Biochemist: The target is a thioredoxin from Oscillatoriales, one of a family of small proteins that reduce disulfides, and the binder is a nanobody, numbered sequentially along its chain.

Target: MTANPIDLTTESFKSEVIESTDPVLVDFFAPWCGPCRVMNPLVATIAQDYAGVLKVAKLNVDDAPAIASQYKITAIPSLLVFRNGEVIEHLPGLISQAKLKERLQSLGLAPTALV

Starting nanobody: QVQLQESGGGLVQAGGSLRLSCAASGGTFSILTMAWFRQAPGKAREFAAGINDGGDRTDYEDSVKGRFTISRDNAKNTMYLQMNSLKPEDTAVYYCAATKESLWRLKGSESDYDYWGKGTQVTVSS

Folding the sequences together gives this model.
Amino acid sequence: MTANPIDLTTESFKSEVIESTDPVLVDFFAPWCGPCRVMNPLVATIAQDYAGVLKVAKLNVDDAPAIASQYKITAIPSLLVFRNGEVIEHLPGLISQAKLKERLQSLGLAPTALV
Amino acid sequence: QVQLQESGGGLVQAGGSLRLSCAASGGTFSILTMAWFRQAPGKAREFAAGINDGGDRTDYEDSVKGRFTISRDNAKNTMYLQMNSLKPEDTAVYYCAATKESLWRLKGSESDYDYWGKGTQVTVSS
């Protein structure tokens, strides 16, 4: 029905992110993080607007600390864009929807025709 | 601009206690991630204790764990460091530090924190 962000685990990260045929935007967050909660509606909107061209996922850093450490996450929220298993964009901290769409466009990604 | 001012330093005998305060102004205290760093004579400034914006997450450098307690009172725009069982090795200038970012790991480097106080001297005599 709708495109929603995928909830990642340590176990699903490889198959959902590294082995994905689509680019993947991963929101590294924690439930206790106030700015992370502010980002939730933005991340949900991006998942809807880019359905079919960008997979959007969330990773709770407390549940997957080895993965968060591997990608050198310090500030949260942090958005990472993966393509072909590699990080091609790292956006630490709060970001506006307009700025995020601008960065995605610079990577060759555009919203689907719905908007 | 966030401004930080430490107080409560001084001279104390080994085994004694001190409570440091860090008063914040010029911004919204309740969104700040905060920490105490310390710089012993001839050494780099290093993390001692950290606390998130809500006060429900804390972290400590190993050598102070169990002896130091960080806390905050968002109504008073003040962070505290209760230092018990003080040792001569705790002698240092103690700095209050803050950032507007949420940090997954509070125990970090100076570069994780944007705002700094001028420091307060703590001297523990043997």
């Amino acid at each position: 029905m709708t495109a929603n962000p995928i909830d990642l685990t340590t176990e699903s990260f490889k198959s959902e992110v590294i082995e994905s045929t689509d680019p993947v935007l991963v929101d590294f967050f924690a439930p206790w993080c106030g700015p992370c909660r502010v980002m939730n509606p933005l991340v949900a909107t991006i998942a809807q607007d880019y359905a079919g061209v960008l997979k959007v996922a969330k990773l709770n850093v407390d549940d997957a600390p080895a993965i968060a450490s591997q990608y050198k996450i310090t500030a949260i929220p942090s958005l990472l864009v993966f393509r072909n298993g590699e990080v091609i964009e790292h956006l630490p901290g709060l970001i506006s929807q307009a700025k995020l769409k601008e960065r995605l466009q610079s990577l060759g990604l555009a919203p689907t025709a719905l908007v | 601009q966030v401004q930080l001012q430490e107080s409560g330093g001084g001279l104390v005998q080994a085994g004694g206690s001190l409570r440091l305060s860090c008063a914040a102004s010029g911004g919204t205290f309740s969104i700040l991630t905060m920490a105490w760093f310390r710089q012993a004579p001839g050494k780099a400034r290093e993390f001692a204790a950290g606390i998130n914006d809500g006060g429900d997450r804390t972290d400590y450098e190993d050598s102070v764990k169990g002896r130091f307690t960080i806390s905050r009172d968002n109504a008073k725009n003040t962070m505290y460091l209760q230092m018990n069982s003080l040792k001569p090795e705790d002698t240092a200038v103690y700095y209050c530090a803050a950032t507007k970012e949420s940090l997954w790991r509070l125990k970090g480097s100076e570069s994780d924190y944007d705002y700094w106080g001028k420091g307060t001297q703590v001297t523990v005599s043997s």

Where do they meet?

Structural biologist: Beside the target's active-site motif, on a largely nonpolar surface that includes W32, the stretch from V61 to S69 and the loop from I73 to I76. The nanobody approaches mainly with CDR3. Every structure here is a prediction, and every effect comes from a computed rating of the interface, not a measurement.

Biochemist: The first step is S102→F in CDR3. The serine rests against the target's I76, and their backbones share a hydrogen bond. What happens?

Structural biologist: The substitution is predicted to impair binding. The nanobody can no longer be placed reliably, perhaps because a ring is too bulky where the backbones run so close.

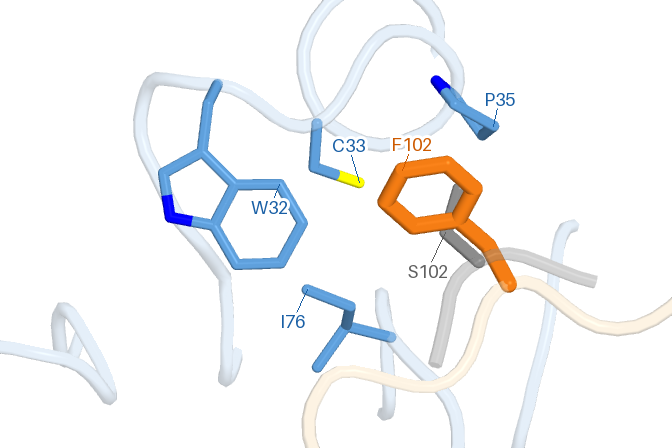
S102→F near the target's W32, C33, P35 and I76, with the old side chain gray, the new one orange and target residues blue. Here and below, any dashes link polar atoms that lie close in one sampled model; only those that persist from model to model count as bonds in the text.

Biochemist: And W104→S, also in CDR3? The tryptophan lies against the target's V61, P65, A68, I73 and I76, hydrogen-bonds to D62 and pairs its backbone with T74.

Structural biologist: Predicted binding is reduced, and the pose becomes uncertain. Serine presumably leaves most of that nonpolar surface uncovered.

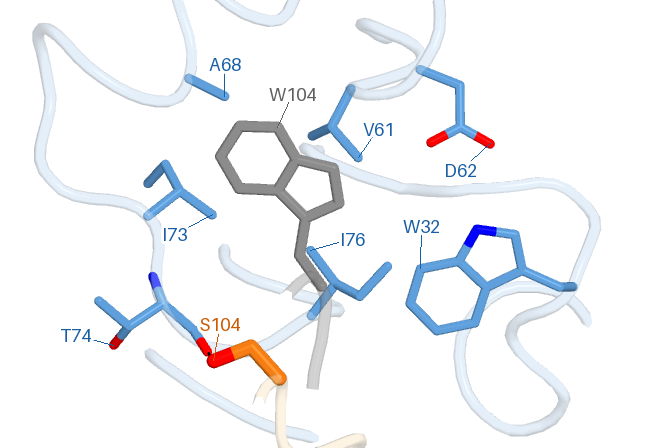
W104→S with the target's W32, V61, D62, A68, I73, T74 and I76.

Biochemist: What about S102→V, replacing the serine that meets the target's I76?

Structural biologist: This is predicted to improve binding, and the variant becomes the current lead. Valine keeps the I76 contact and backbone bond while also reaching the target's W32, C33 and P35. A compact nonpolar group seems to fill a space that serine underfills and phenylalanine crowds.

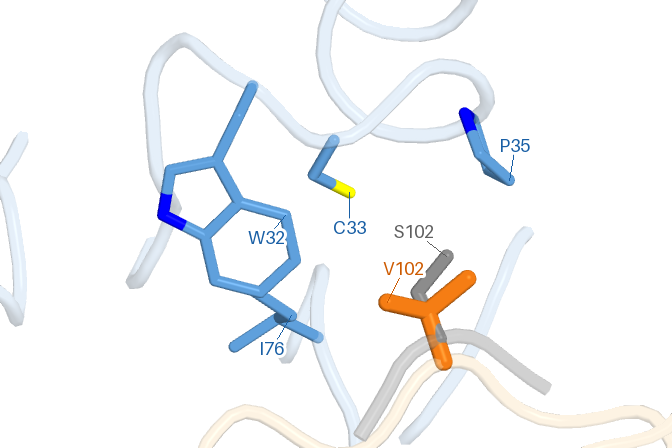
S102→V beside the target's W32, C33, P35 and I76.

Biochemist: Next is W104→Y. Here the tryptophan touches the target's W32, V61, P65, A68, I73, T74 and I76, and hydrogen-bonds to the backbone at I73 and T74.

Structural biologist: It scores below the current lead, with no dependable pose. Being aromatic is apparently not enough; the breadth of tryptophan's double ring may matter.

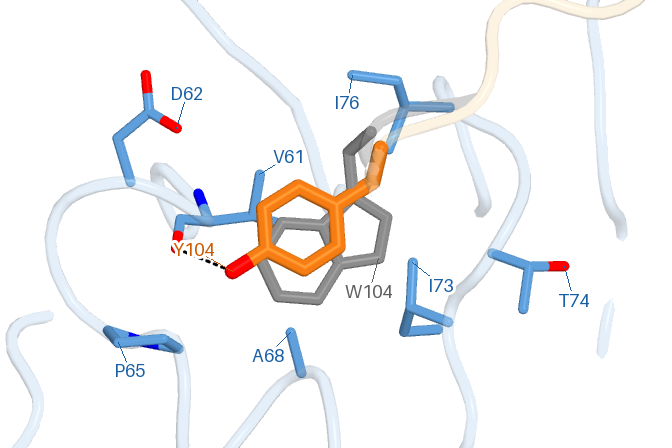
W104→Y among the target's V61, D62, P65, A68, I73, T74 and I76.

Biochemist: How does E101→F fare? That CDR3 glutamate touches only the target's A75.

Structural biologist: It is predicted to boost binding and joins V102 in the current lead. The ring retains A75 and extends to the target's P92 and G93. These offer no charged partner for glutamate, but probably make a good shelf for a flat, nonpolar group.

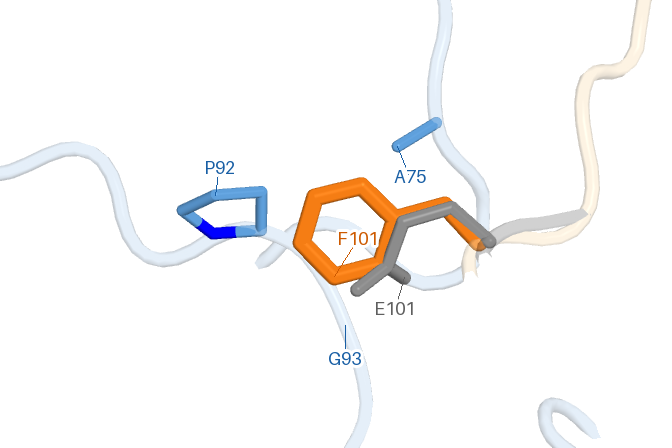
E101→F with the target's A75, P92 and G93.

Biochemist: In CDR2, R57 leans on the target's W32. What does R57→Y do?

Structural biologist: Predicted binding is sharply reduced. Tyrosine makes no lasting contact with the target. Arginine can lay its positive charge over an aromatic ring, and that interaction, or simply its reach, may be what is lost.

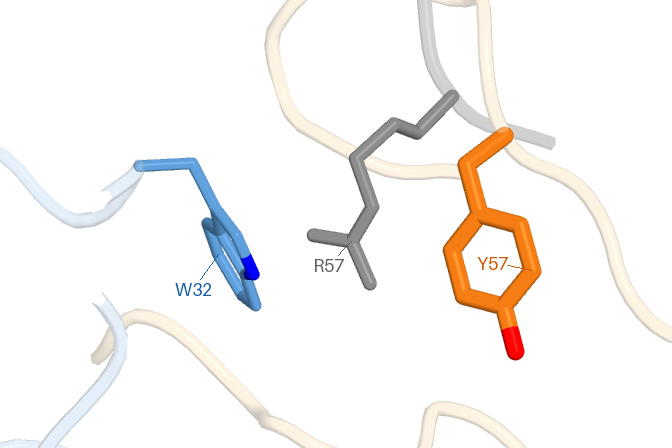
R57→Y near the target's W32.

Biochemist: Then V102→S restores the original serine. The valine touches the target's W32, C33, P35 and I76, with the backbone bond to I76.

Structural biologist: That is expected to hurt badly, and the placement becomes unreliable. Serine could form the same backbone bond, so valine's nonpolar contacts seem to matter even with F101 present.

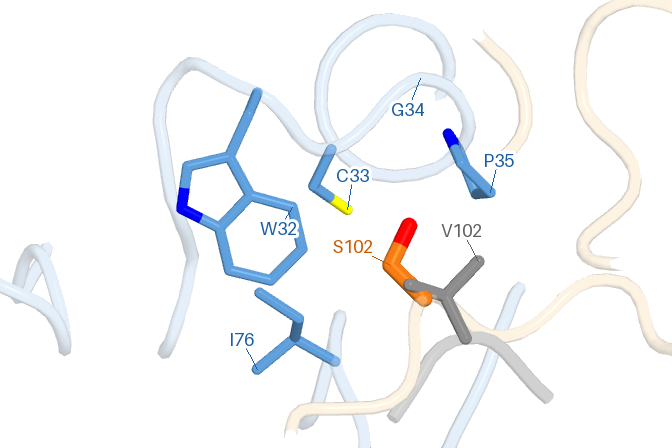
V102→S beside the target's W32, C33, G34, P35 and I76.

Biochemist: Later in CDR3, D112 touches the target's T74 and hydrogen-bonds to it. What about D112→N?

Structural biologist: Predicted binding is improved, so N112 enters the current lead. It still touches T74, though the hydrogen bond is gone. The contacts don't explain the gain; possibly a neutral amide is easier to shield from water than a charged group.

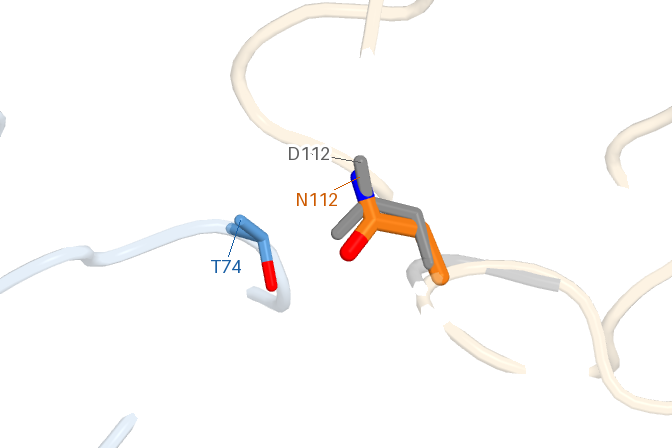
D112→N next to the target's T74.

Biochemist: And F29→S in CDR1, where the phenylalanine has no consistent contact with the target?

Structural biologist: It scores above the current lead and is carried forward. Serine makes no regular contact either, so the interface offers no explanation. An indirect effect on loop shape is only a guess.

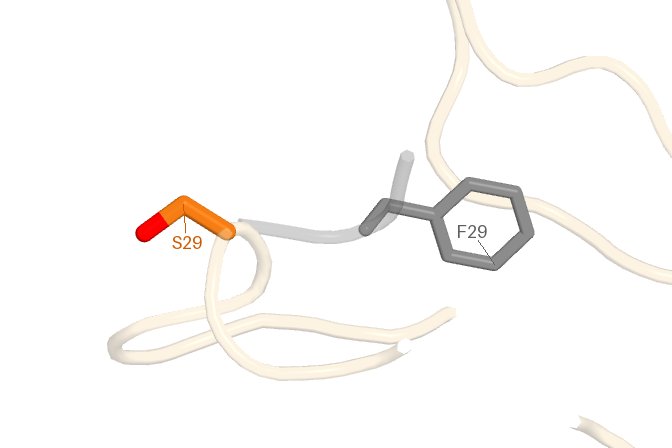
F29→S, with the old binder laid onto the new pose and no target residue close enough to be drawn.

Biochemist: Now R105→S in CDR3. The arginine began with a hydrogen bond to the target's S69, but at this point just grazes P65 and S69.

Structural biologist: The substitution is predicted to diminish binding. Serine only brushes the target's T74. Such faint contacts explain little, although arginine's length or charge may contribute.

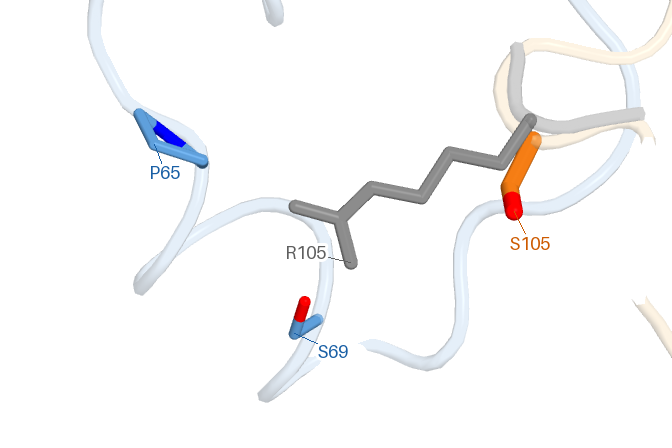
R105→S near the target's P65 and S69.

Biochemist: What does F101→P do to the ring's contacts with the target's A75, P92 and G93?

Structural biologist: It scores far below the current lead. Proline keeps only A75. It probably lacks the reach for the rest of the shelf, and may also constrain the loop.

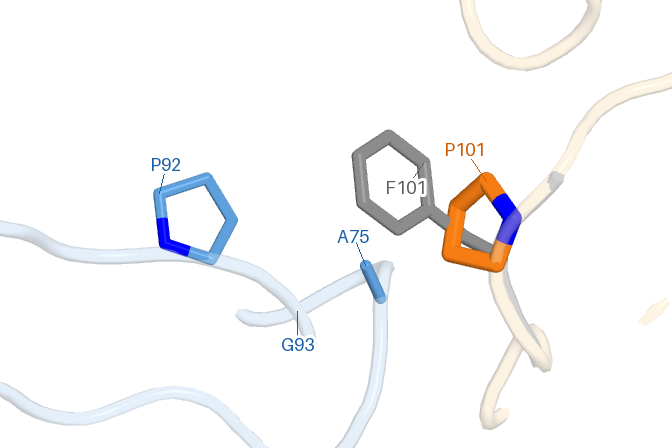
F101→P with the target's A75, P92 and G93.

Biochemist: And F101→L, putting leucine in place of the ring on that same shelf?

Structural biologist: Predicted binding is reduced. Leucine also meets only A75, which suggests that nonpolar character cannot make up for a ring's length and flat face.

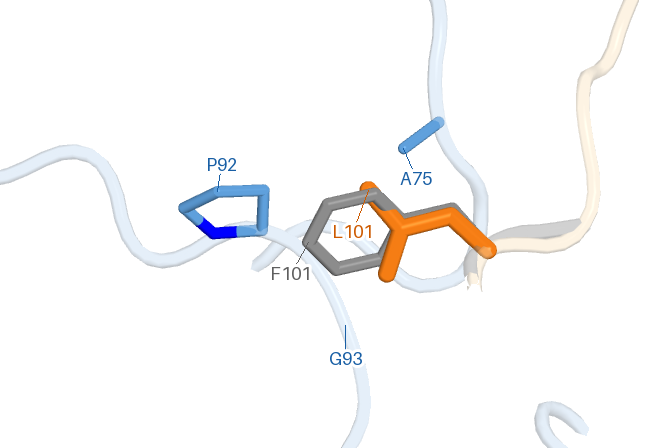
F101→L beside the target's A75, P92 and G93.

Biochemist: The next step is W104→L. In the current lead, the tryptophan contacts the target's V61, P65, A68 and I76, with a hydrogen bond to D62 and the backbone bond to T74.

Structural biologist: This is predicted to impair binding severely. Leucine touches W32, V61 and T74 and keeps the backbone bond, but loses P65, A68, I76 and the bond to D62. The binder's N112 also parts from T74. As with serine and tyrosine, a smaller side chain seems unable to cover this patch.

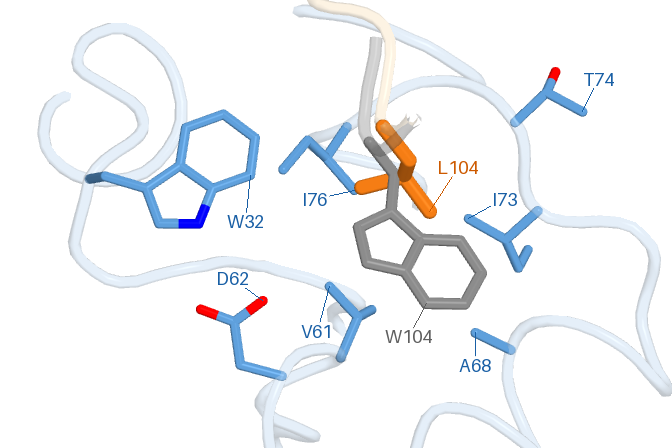
W104→L among the target's W32, V61, D62, A68, I73, T74 and I76.

Biochemist: What about F101→I, again replacing the ring that spans the target's A75, P92 and G93?

Structural biologist: Predicted binding is greatly reduced. Isoleucine retains only A75, and the binder's N112 loses touch with the target's T74. Branching close to the backbone may disturb the loop, which could be why it fares worse than leucine.

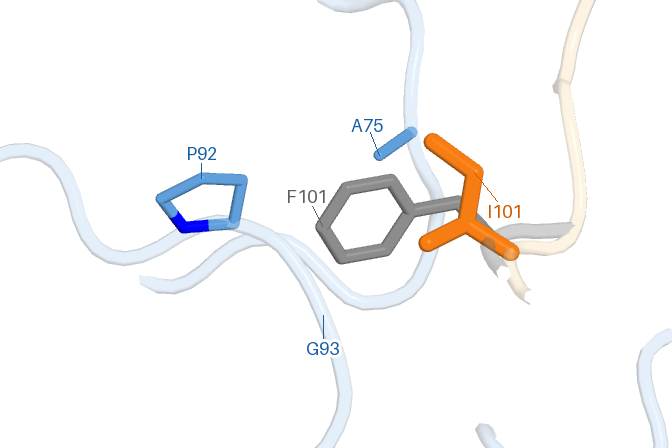
F101→I with the target's A75, P92 and G93.

Biochemist: R57→Y comes up again, now with S29 and N112 in the binder. The arginine still lies against the target's W32.

Structural biologist: It is expected to hurt here too, though less than before. Tyrosine again fails to hold any contact, which supports a role for arginine at W32. The contacts don't show why the penalty differs.

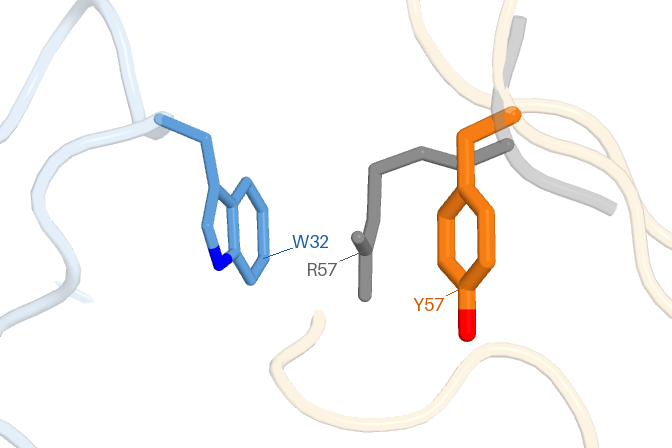
R57→Y beside the target's W32.

Biochemist: How about F101→Y, adding a hydroxyl to the ring over the target's A75, P92 and G93?

Structural biologist: Predicted binding is essentially unchanged, and the current lead keeps phenylalanine. Tyrosine covers the same residues, so the ring appears to do the work and the hydroxyl is simply tolerated.

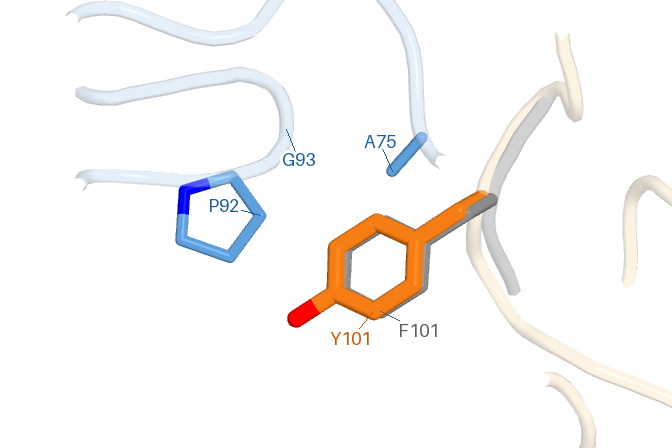
F101→Y over the target's A75, P92 and G93.

Biochemist: And L32→I in the binder's CDR1? That leucine only skims the target's P35.

Structural biologist: It scores about level with the current lead, so leucine stays. Isoleucine has no persistent contact, suggesting that the touch on P35 counts for little.

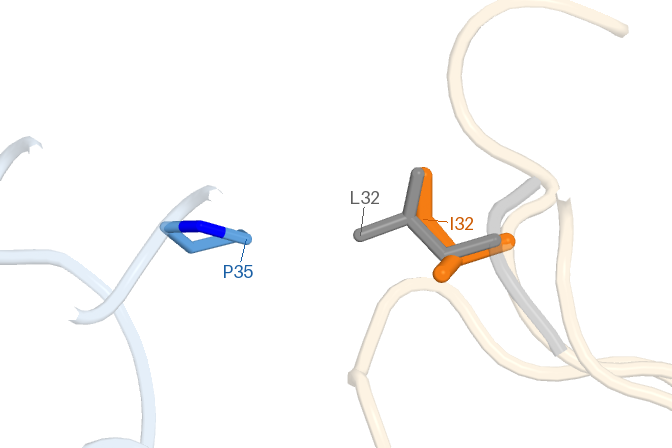
The binder's L32→I near the target's P35.

Biochemist: Then F101→G removes the side chain that meets the target's A75, P92 and G93.

Structural biologist: That is predicted to diminish binding steeply. Glycine has no stable contact with the target. The binder's L103 now touches A75, but apparently cannot compensate for the uncovered shelf, and glycine may loosen the loop as well.

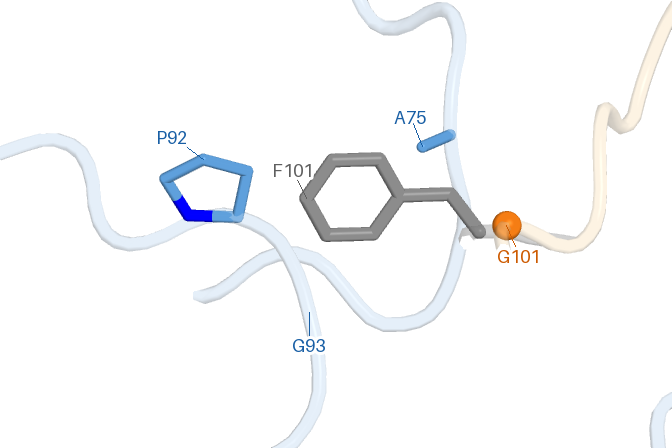
F101→G with the target's A75, P92 and G93.

Biochemist: Which design comes out best overall?

Structural biologist: The one carrying S102→V, E101→F, D112→N and F29→S. It scores far above the starting nanobody, and its interface is predicted with confidence.

Final nanobody: QVQLQESGGGLVQAGGSLRLSCAASGGTSSILTMAWFRQAPGKAREFAAGINDGGDRTDYEDSVKGRFTISRDNAKNTMYLQMNSLKPEDTAVYYCAATKFVLWRLKGSESNYDYWGKGTQVTVSS

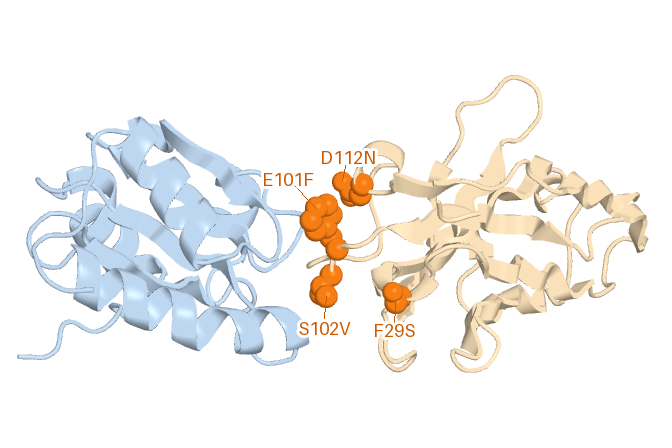
The whole final complex, with the target pale blue, the binder pale orange and the side chains that differ from the start as orange spheres.

Biochemist: So what does this target want from a binder?

Structural biologist: The predictions favor a CDR3 that pairs its backbone with the target's T74 and I76 and fits nonpolar side chains to the surfaces nearby. Binder position 104 favors tryptophan, covering the target's V61, P65, A68 and I76 and hydrogen-bonding to D62. Position 102 favors a compact nonpolar residue, valine, against the target's W32, C33, P35 and I76. Position 101 favors a flat ring, phenylalanine or tyrosine, reaching across A75 to P92 and G93.

Around that core, they favor the binder's R57 against the target's W32, and neutral asparagine over aspartate at 112, beside T74. They also prefer arginine to serine at 105 and serine to phenylalanine at 29, for reasons the contacts leave open. They argue against serine, tyrosine or leucine at 104, a bulky ring or a small polar group at 102, tyrosine at 57, and glutamate, glycine, proline or branched aliphatic residues at 101. Nonpolar character alone seems insufficient: each part of this surface favors a particular size and shape.